# Minibinder mutations at the interface with a Pezizomycotina A/B barrel protein

The target was a stress-response A/B barrel domain-containing protein from Pezizomycotina.

Target sequence: MASAASTQVHRVTMFKVPDSSNIQPILDKYTTLAQEAKKDGKPYILRCVAGPAVNDARSQGYTLAAQTTFASLDDMKFYDIECEAHAALKAVAKGKVEPPPLVVYFDSAVGESS

Starting binder sequence: NGEHVSNREVVERALELSNTDEEREALRRLAAAGVDLLRFMRGLTDGEADEKYRELAERYGLEFKDVFYVAEDLSEAYFQLRRERREARRRRAQ

A model of the two together, with the target as the first chain:
Amino acid sequence: MASAASTQVHRVTMFKVPDSSNIQPILDKYTTLAQEAKKDGKPYILRCVAGPAVNDARSQGYTLAAQTTFASLDDMKFYDIECEAHAALKAVAKGKVEPPPLVVYFDSAVGESS
Amino acid sequence: NGEHVSNREVVERALELSNTDEEREALRRLAAAGVDLLRFMRGLTDGEADEKYRELAERYGLEFKDVFYVAEDLSEAYFQLRRERREARRRRAQ
């Protein structure tokens, strides 16, 4: 019997940041993102972690990764479409990253209880 | 209410935010052609919007990165103007 799937949406974002000195300013925005991001006046990002990528050939030149968790697909879409805090993060990243970032987002199919 | 912003206001602010002459030229060319990037991006995820940026770059002979940055300047300008309007409304209420 398959376990019930979580409604949470996990988003992985990876950047190519050619000048490594530009990584910390982007990390600084991620550090406060879950606190600053509001939907209808309330925090809505459930989890936010980020860090420099460990050097590895399979990383394919990506140098920075972040993971954000949302309660729903609608919240993840709000993050892209309407979120002022996400817009502020993008403004800091502008000119520092090779566009576009790599983004994958998904429901958990496994792992909630495993 | 006081948070409405016009496309003209957003374009003017985005020109101030642009980092390079290439971005400013791309923004001016798209605006002159009647392309409203904020309208194209409405309701789209970032990935869906990137597809539109590639289409526009090809159509107008622009680099993808310049269209991408123009769109980010327009988005930043939009959010800045909305925040300014909220703050002005709050000051009037005090």
């Amino acid at each position: 019997m398959a376990s019930a799937a979580s409604t949470q949406v996990h988003r992985v974002t990876m950047f190519k940041v050619p000048d490594s000195s530009n990584i910390q300013p982007i990390l600084d925005k991620y550090t406060t993102l879950a606190q600053e991001a509001k939907k209808d006046g309330k925090p809505y990002i459930l989890r936010c972690v980020a860090g420099p990528a460990v050097n590895d050939a399979r990383s394919q030149g990506y140098t920075l990764a972040a993971q954000t968790t949302f309660a729903s697909l609608d919240d993840m879409k709000f993050y892209d479409i309407e979120c002022e805090a996400h817009a502020a993060l993008k403004a800091v990243a502008k000119g520092k990253v090779e566009p576009p970032p790599l983004v994958v987002y998904f429901d958990s199919a496994v792992g909630e209880s495993s | 209410n006081g948070e409405h912003v016009s496309n003209r206001e957003v374009v003017e602010r985005a020109l101030e935010l642009s980092n390079t002459d290439e971005e400013r030229e791309a923004l001016r060319r798209l605006a002159a052609a009647g392309v409203d990037l904020l309208r194209f991006m409405r309701g789209l995820t970032d990935g869906e919007a990137d597809e539109k940026y590639r289409e526009l770059a090809e159509r107008y002979g622009l680099e993808f990165k310049d269209v991408f940055y123009v769109a980010e300047d327009l988005s930043e300008a939009y959010f800045q103007l909305r925040r300014e309007r909220r703050e002005a409304r709050r000051r009037r209420a005090q």

All structures, and all gains, losses and neutral effects, were computed rather than measured.

## The proline patch and the helical face

The first candidate carried the binder mutations Leu44→Phe + Phe68→Tyr. Leu44, in a loop, grazed target Ile81, while Phe68, in helix 5, lay against target Pro99 and Pro100. Predicted binding was reduced, so the starting design remained the parent. Both new side chains kept the old contacts, and binder Asp50 settled against target Pro100. A tyrosine hydroxyl may suit the nonpolar prolines poorly, but the loop mutation could equally have been responsible.

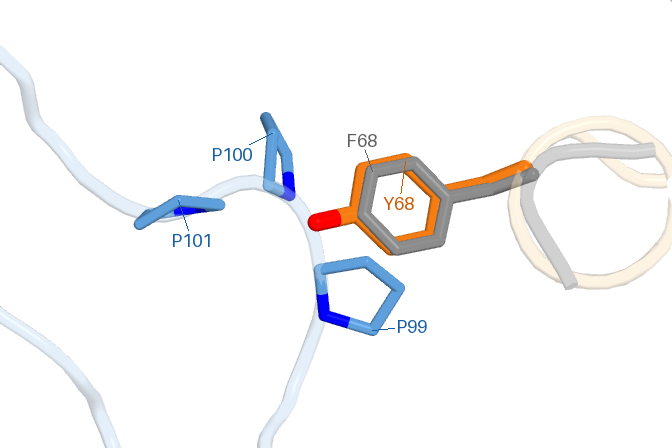
Phe68→Tyr beside target Pro99, Pro100 and Pro101, with the old side chain in gray, the new one in orange and target residues in blue. Dashes in these pictures mark polar contacts in a single prediction; only those that persist from model to model count as bonds in the text.

Glu76→Ala + Phe79→His changed helix 5 where Glu76 met target Ala91 and Phe79 covered target Glu82, Cys83, Glu84 and Ala87. Predicted binding was essentially unchanged, and the parent was retained. Ala76 made no lasting contact, while His79 still reached target Glu84 and Ala87. Glu76 seemed dispensable here, and a smaller aromatic ring at 79 may have preserved the most useful packing.

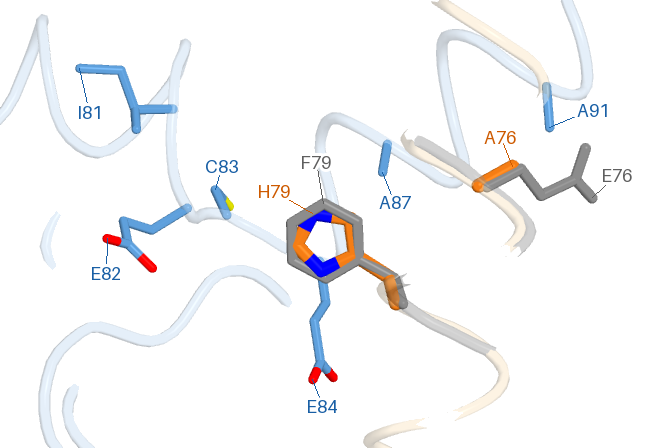
Glu76→Ala + Phe79→His with target Ile81, Glu82, Cys83, Glu84, Ala87 and Ala91.

Next came Asp50→Glu + Arg86→Lys. Asp50, in helix 4, only brushed target Pro100, whereas Arg86, in helix 5, formed a salt bridge with target Glu84. The pair reduced predicted binding and was dropped. Glu50 rested on the proline, but Lys86 scarcely reached the glutamate. Losing the bridge made by the longer arginine probably outweighed the added packing.

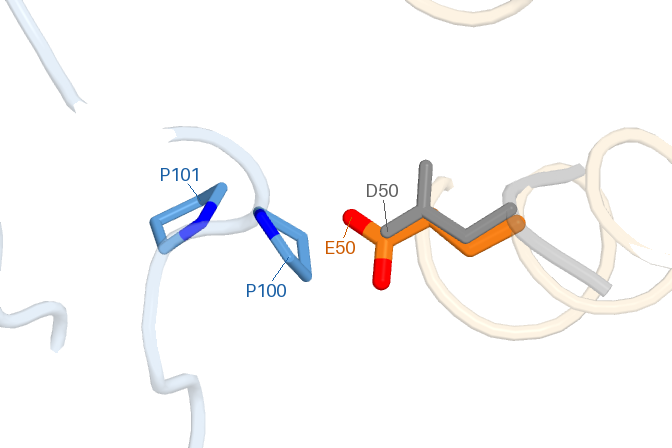
Asp50→Glu near target Pro100 and Pro101.

Tyr69→Trp replaced a helix 5 residue that hydrogen-bonded to the backbone of target Val97 and leaned on target Pro99. Predicted binding improved, and this candidate became the parent. The tryptophan gave up the hydrogen bond but spread across target Lys94, Val97 and Pro99. Broader coverage of this loop was apparently worth more than the bond from the tyrosine hydroxyl.

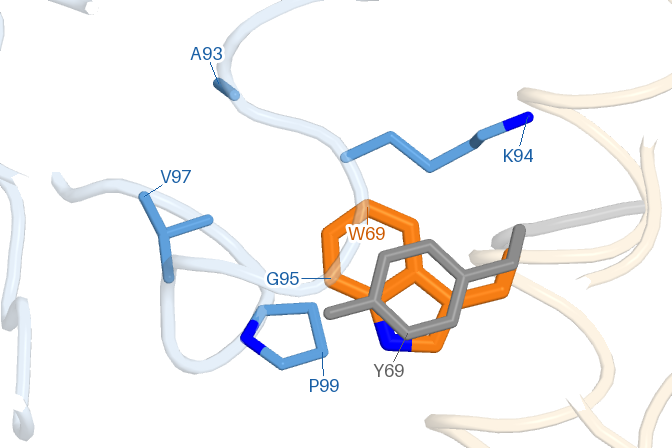
Tyr69→Trp with target Ala93, Lys94, Gly95, Val97 and Pro99.

## Around target Asp80, Ile81 and Lys94

In Asp46→Thr + Phe68→Leu, two separate sites changed. Asp46, in helix 4, formed salt bridges with target Arg11 and Lys90, and sat against target Asp80 with a backbone hydrogen bond despite their like charges. Phe68 covered target Pro99 and Pro100. Predicted binding was greatly reduced, and neither mutation was kept. The binder could no longer be placed reliably on the target. Removing both a doubly paired charge and an aromatic ring was a plausible cause, though their shares could not be separated.

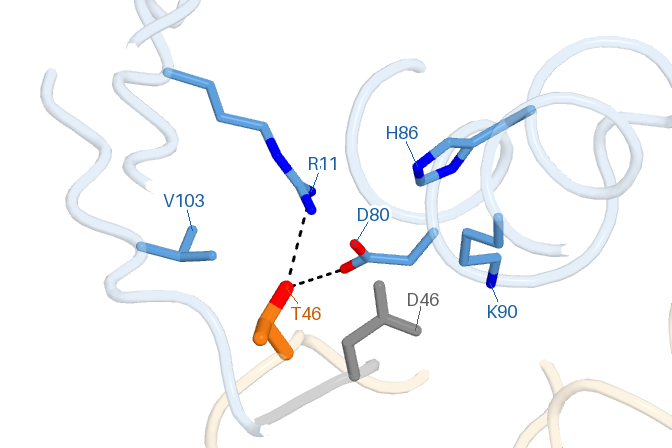
Asp46→Thr with target Arg11, Asp80, His86, Lys90 and Val103.

Asn19→His altered a binder loop residue in glancing contact with target Lys94 and Gly95. It left predicted binding about the same and was not adopted. His19 lay against target Lys94, and binder Thr45 gained contact with target Asp80. These additions seemingly contributed little.

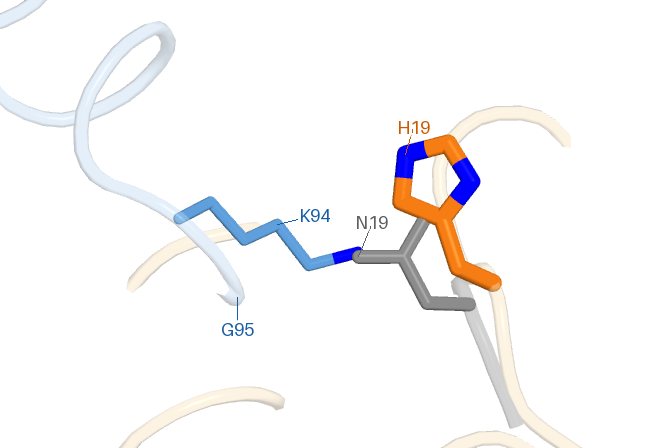
Asn19→His beside target Lys94 and Gly95.

Thr45→Pro changed the loop residue just before binder Asp46, where the threonine rested on target Lys77. A large reduction in predicted binding followed, so Thr45 stayed. The proline only skimmed target Asp80 and Ile81, and binder Asp46 lost its backbone hydrogen bond to target Asp80. Proline restricts backbone geometry, and it probably disturbed the loop shape that positioned its neighbor.

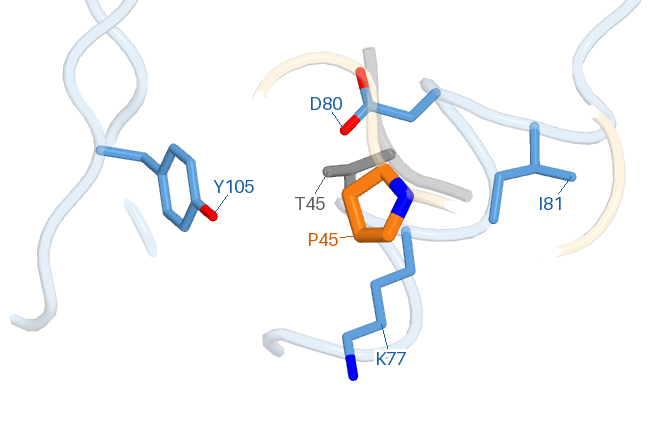
Thr45→Pro with target Lys77, Asp80, Ile81 and Tyr105.

Gly43→Val + Arg86→Val replaced a loop glycine at the fringe of target Ile81 and the arginine paired with target Glu84. Predicted binding was reduced, and the parent stood. Val43 added no real packing and Val86 had no stable partner, although binder Arg82 took over the salt bridge to target Glu84. That substitute may have been less effective, or the loop may have needed glycine's flexibility.

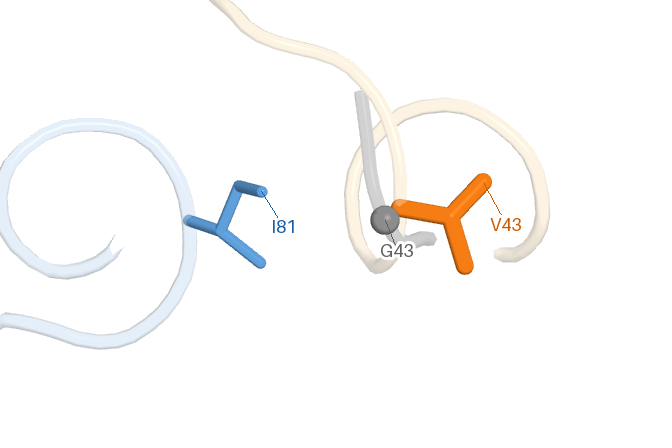
Gly43→Val next to target Ile81.

## The target surface from Lys90 to Pro100, and the Ile81 edge

Another candidate combined Phe64→Ile + Glu72→Gln in helix 5. Phe64 sat on target Pro100, and Glu72 made marginal contact with target Lys90. Predicted binding was sharply reduced, and the pair was discarded. No dependable bound arrangement emerged. Flat aromatic rings stack well on proline, which made the loss of Phe64 the likelier cause, although neither mutation was tested alone.

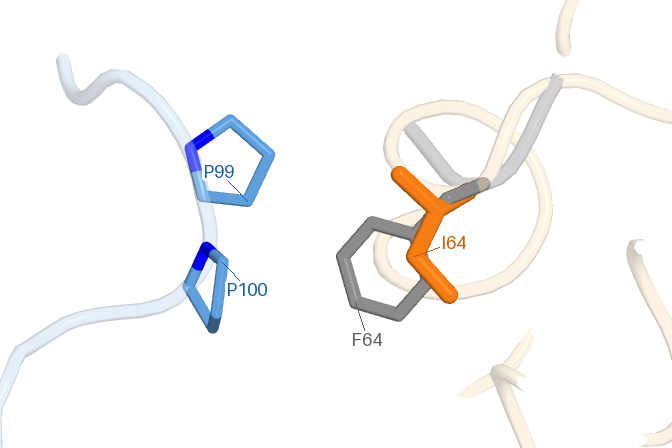
Phe64→Ile beside target Pro99 and Pro100.

Glu23→Asp + Glu72→Trp involved a helix 2 residue with no persistent target contact and the glutamate that brushed target Lys90. Together they improved predicted binding, and both entered the parent. Asp23 still had no regular partner, while Trp72 lay across target Lys90, Ala93 and Lys94. The alanine and the hydrocarbon stems of the lysines offer a nonpolar bed for an indole ring, a plausible source of the gain, though a contribution from Asp23 could not be excluded.

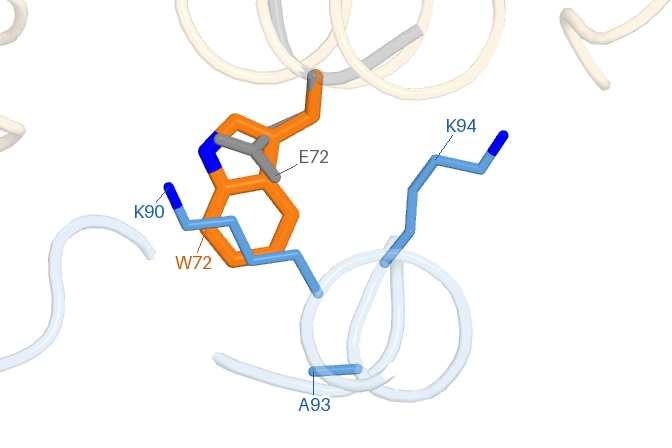
Glu72→Trp with target Lys90, Ala93 and Lys94.

Trp69→Phe + Asp73→Ala followed, both in helix 5. In this parent, Trp69 covered target Lys94, Gly95, Val97 and Pro99, and Asp73 formed a salt bridge with target Lys94. Predicted binding was greatly reduced, leaving the parent as it was. Phe69 touched the same residues and binder Lys65 gained contact with target Pro99, but Ala73 hardly reached target Lys94. The lost charge pair, perhaps together with the smaller ring, appeared costly in this background.

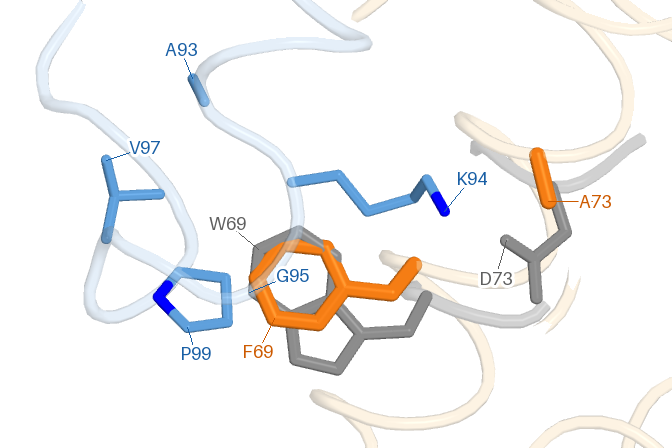
Trp69→Phe + Asp73→Ala with target Ala93, Lys94, Gly95, Val97 and Pro99.

Leu44→Ile exchanged the loop leucine that grazed target Ile81 for its isomer. This reduced predicted binding by a wide margin, and leucine was retained. Ile44 made the same faint contact, so the contacts did not explain the result. Branching closer to the backbone might have strained the loop leading into binder Asp46.

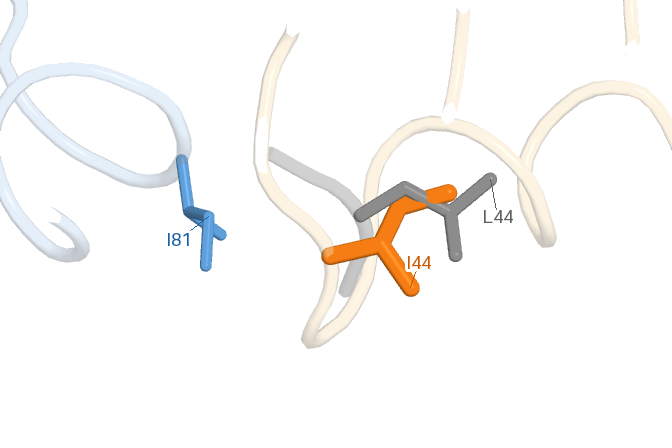
Leu44→Ile next to target Ile81.

Gly43→Ser + Leu44→Tyr + Phe64→Leu + Asp73→Lys spanned several sites. Gly43 and Leu44 lightly touched target Ile81, Phe64 rested on target Pro100, and Asp73 paired with target Lys94. Predicted binding was strongly reduced, and none of the four was kept. The modelled complex was too uncertain to show new contacts. A lysine facing target Lys94 could have been repelled, but the missing ring and the altered loop were also possible causes.

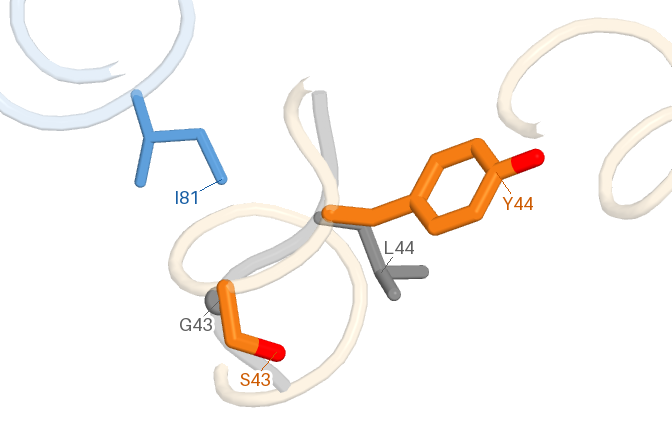
Gly43→Ser + Leu44→Tyr beside target Ile81.

Ala49→Lys + Trp69→Phe + Asp73→Ala + Ser75→Glu joined an earlier pair to two new mutations. Ala49, in helix 4, and Ser75, in helix 5, had no consistent target contact. Trp69 covered the target loop from Lys94 to Pro99, and Asp73 bridged to target Lys94. Predicted binding improved, and all four were carried forward.

Lys49 hydrogen-bonded to the backbone of target Asp80, although it came near the like charge of target Lys90. Glu75 formed a salt bridge with that same lysine, possibly easing the repulsion. Phe69 kept the loop contacts, Ala73 now sat against target Lys94, and binder Lys65 met target Pro99. Because the mutations at 69 and 73 had been damaging by themselves in the same parent, the reversal traced to Lys49 and Glu75, singly or together.

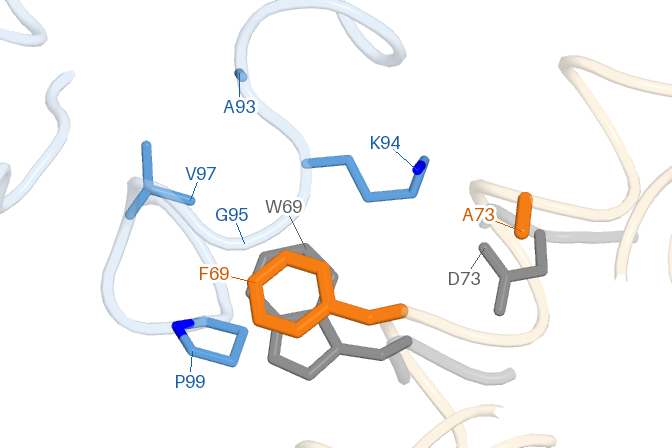
Trp69→Phe + Asp73→Ala, two of this candidate's mutations, with target Ala93, Lys94, Gly95, Val97 and Pro99.

## The acidic patch, the lysines and the prolines

With Arg54→Ile + Phe79→Asn, the residues replaced were a helix 4 arginine that skimmed target Pro100 and the ring covering target Glu82, Glu84 and Ala87. Predicted binding was much reduced, and the candidate was set aside. Ile54 made no sustained contact, and Asn79 only just reached target Glu84 and Ala87. A small amide probably could not supply the packing that phenylalanine or histidine had, though Ile54 may have contributed.

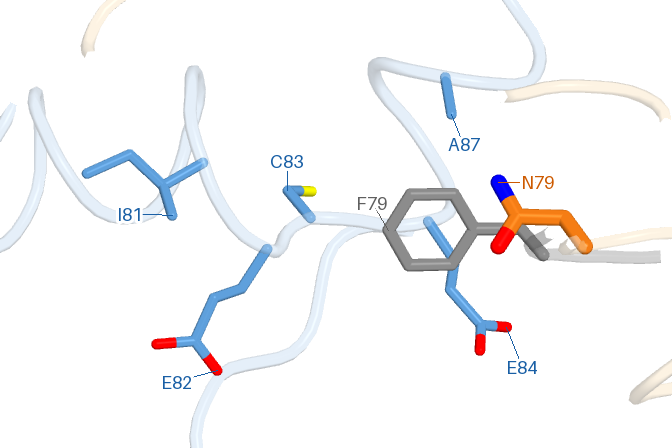
Phe79→Asn with target Ile81, Glu82, Cys83, Glu84 and Ala87.

Asp46→Asn + Ala73→Gln introduced two amides. Asp46 bridged target Arg11 and Lys90 while lying against target Asp80, and Ala73 touched target Lys94. The result was a steep reduction in predicted binding, and the parent was kept. Asn46 hydrogen-bonded to target Asp80 but made neither salt bridge. Gln73 hydrogen-bonded to target Lys94, which lost its backbone hydrogen bond with binder Leu17 and its salt bridge with binder Glu76. Neutral hydrogen bonds apparently could not replace the charge pairs, even with the repulsion from target Asp80 removed.

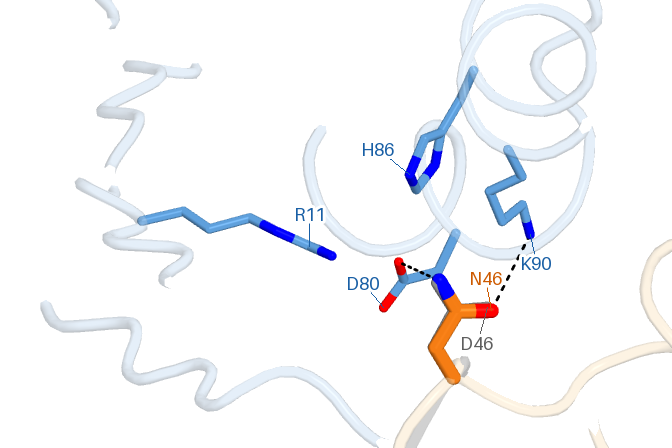
Asp46→Asn with target Arg11, Asp80, His86 and Lys90.

Phe68→Ile + Glu75→Lys changed the ring spanning target Pro99, Pro100 and Pro101 and the acid paired with target Lys90. Predicted binding was reduced, so neither was adopted. Ile68 no longer reached target Pro101, and Lys75 traded the salt bridge for a hydrogen bond to the backbone of target Ile81. Binder Phe64 also lost its packing against target Pro99, and binder Glu76 its bridge to target Lys94. Thinner proline coverage and lost charge pairing may both have mattered.

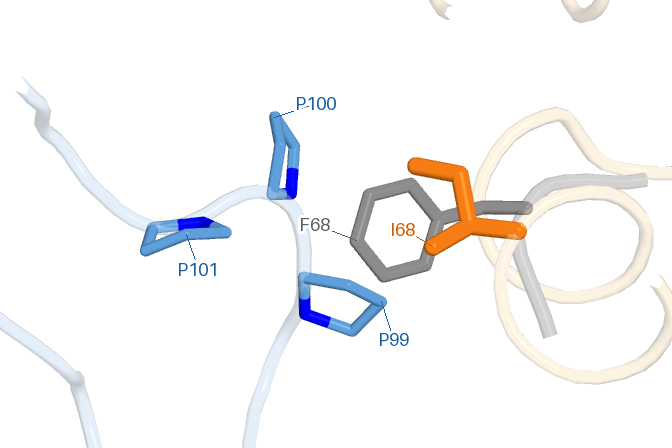
Phe68→Ile beside target Pro99, Pro100 and Pro101.

Glu76→His + Phe79→Glu also lay in helix 5. Glu76 touched target Ala91 and bridged to target Lys94, while Phe79 covered target Glu82, Glu84 and Ala87. This candidate's predicted binding was greatly reduced, and it was dropped. His76 kept the alanine contact without the bridge. Target Lys94 paired with binder Asp23 instead and lost its backbone hydrogen bond with binder Leu17. Glu79 still met target Glu84 and Ala87 but placed a negative charge beside that glutamate. Since alanine at 76 with histidine at 79 had been tolerated in an earlier parent, this repulsion was a reasonable suspect.

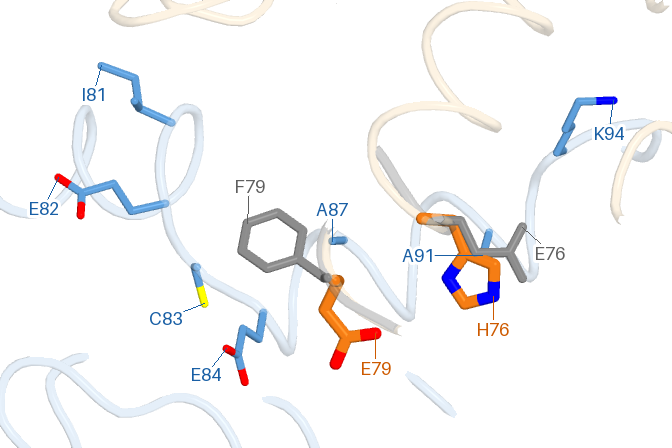
Glu76→His + Phe79→Glu with target Glu82, Glu84, Ala87, Ala91 and Lys94 among the residues drawn.

Tyr53→Val + Ala73→Ser replaced a helix 4 tyrosine with no stable target contact and the alanine resting on target Lys94. Predicted binding was improved, and both mutations were kept. Val53 likewise had no target partner, whereas Ser73 hydrogen-bonded to target Lys94. Elsewhere, binder Asn19 settled against that lysine, binder Arg42 formed a salt bridge with target Glu82, and binder Glu75 met target Ala87. Serine may have been small enough to bond to the lysine without displacing its other partners, as glutamine might have done. An indirect effect of Val53 on helix packing was also possible.

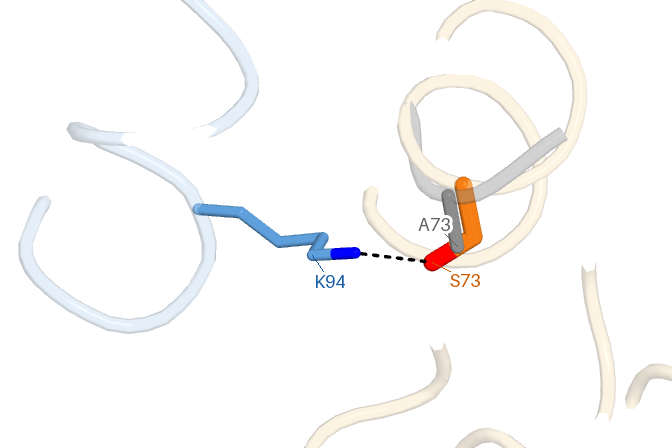
Ala73→Ser beside target Lys94.

## The whole interface

That candidate was the best overall, with a confidently modelled interface and greatly improved predicted binding relative to the start. Its net mutations were Glu23→Asp + Ala49→Lys + Tyr53→Val + Tyr69→Phe + Glu72→Trp + Asp73→Ser + Ser75→Glu.

Final binder sequence: NGEHVSNREVVERALELSNTDEDREALRRLAAAGVDLLRFMRGLTDGEKDEKVRELAERYGLEFKDVFFVAWSLEEAYFQLRRERREARRRRAQ

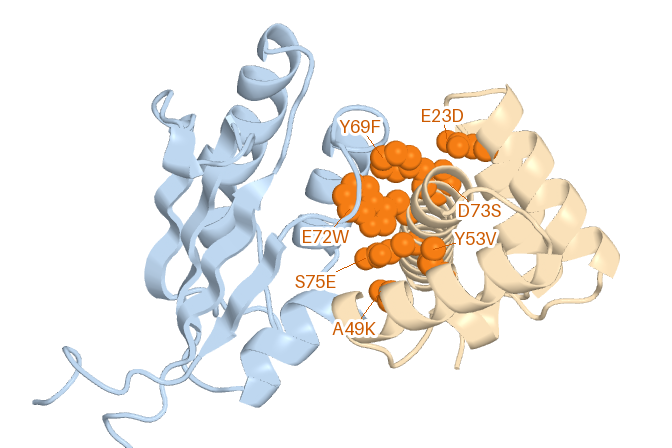
The final complex, with the target in pale blue, the binder in pale orange and side chains that differ from the start as orange spheres.

The predictions favored an aromatic face along binder helix 5. Phe64 and Phe68 covered the target's prolines, tryptophan or phenylalanine at 69 covered the loop around target Val97, Trp72 lay between target Lys90 and Lys94, and a ring at 79 met target Glu84 and Ala87.

Around that face, they favored complementary polar groups: binder Asp46 for target Arg11 and Lys90, binder Lys49 together with Glu75 near target Asp80 and Lys90, and binder Arg86 for target Glu84. Position 73 depended on its surroundings, with aspartate serving in the earlier parents and small alanine or serine fitting once Lys49 and Glu75 were present.

Candidates fared worse in the predictions when they included nonaromatic residues at binder positions 64, 68 or 79, a neutral residue at 46, or a charge matching the nearby target residue at 73, 75 or 79, although all of these came with other mutations. The binder loop of Gly43, Leu44 and Thr45 was best left intact despite its modest contacts, with isoleucine at 44 and proline at 45 the clearest substitutions to avoid.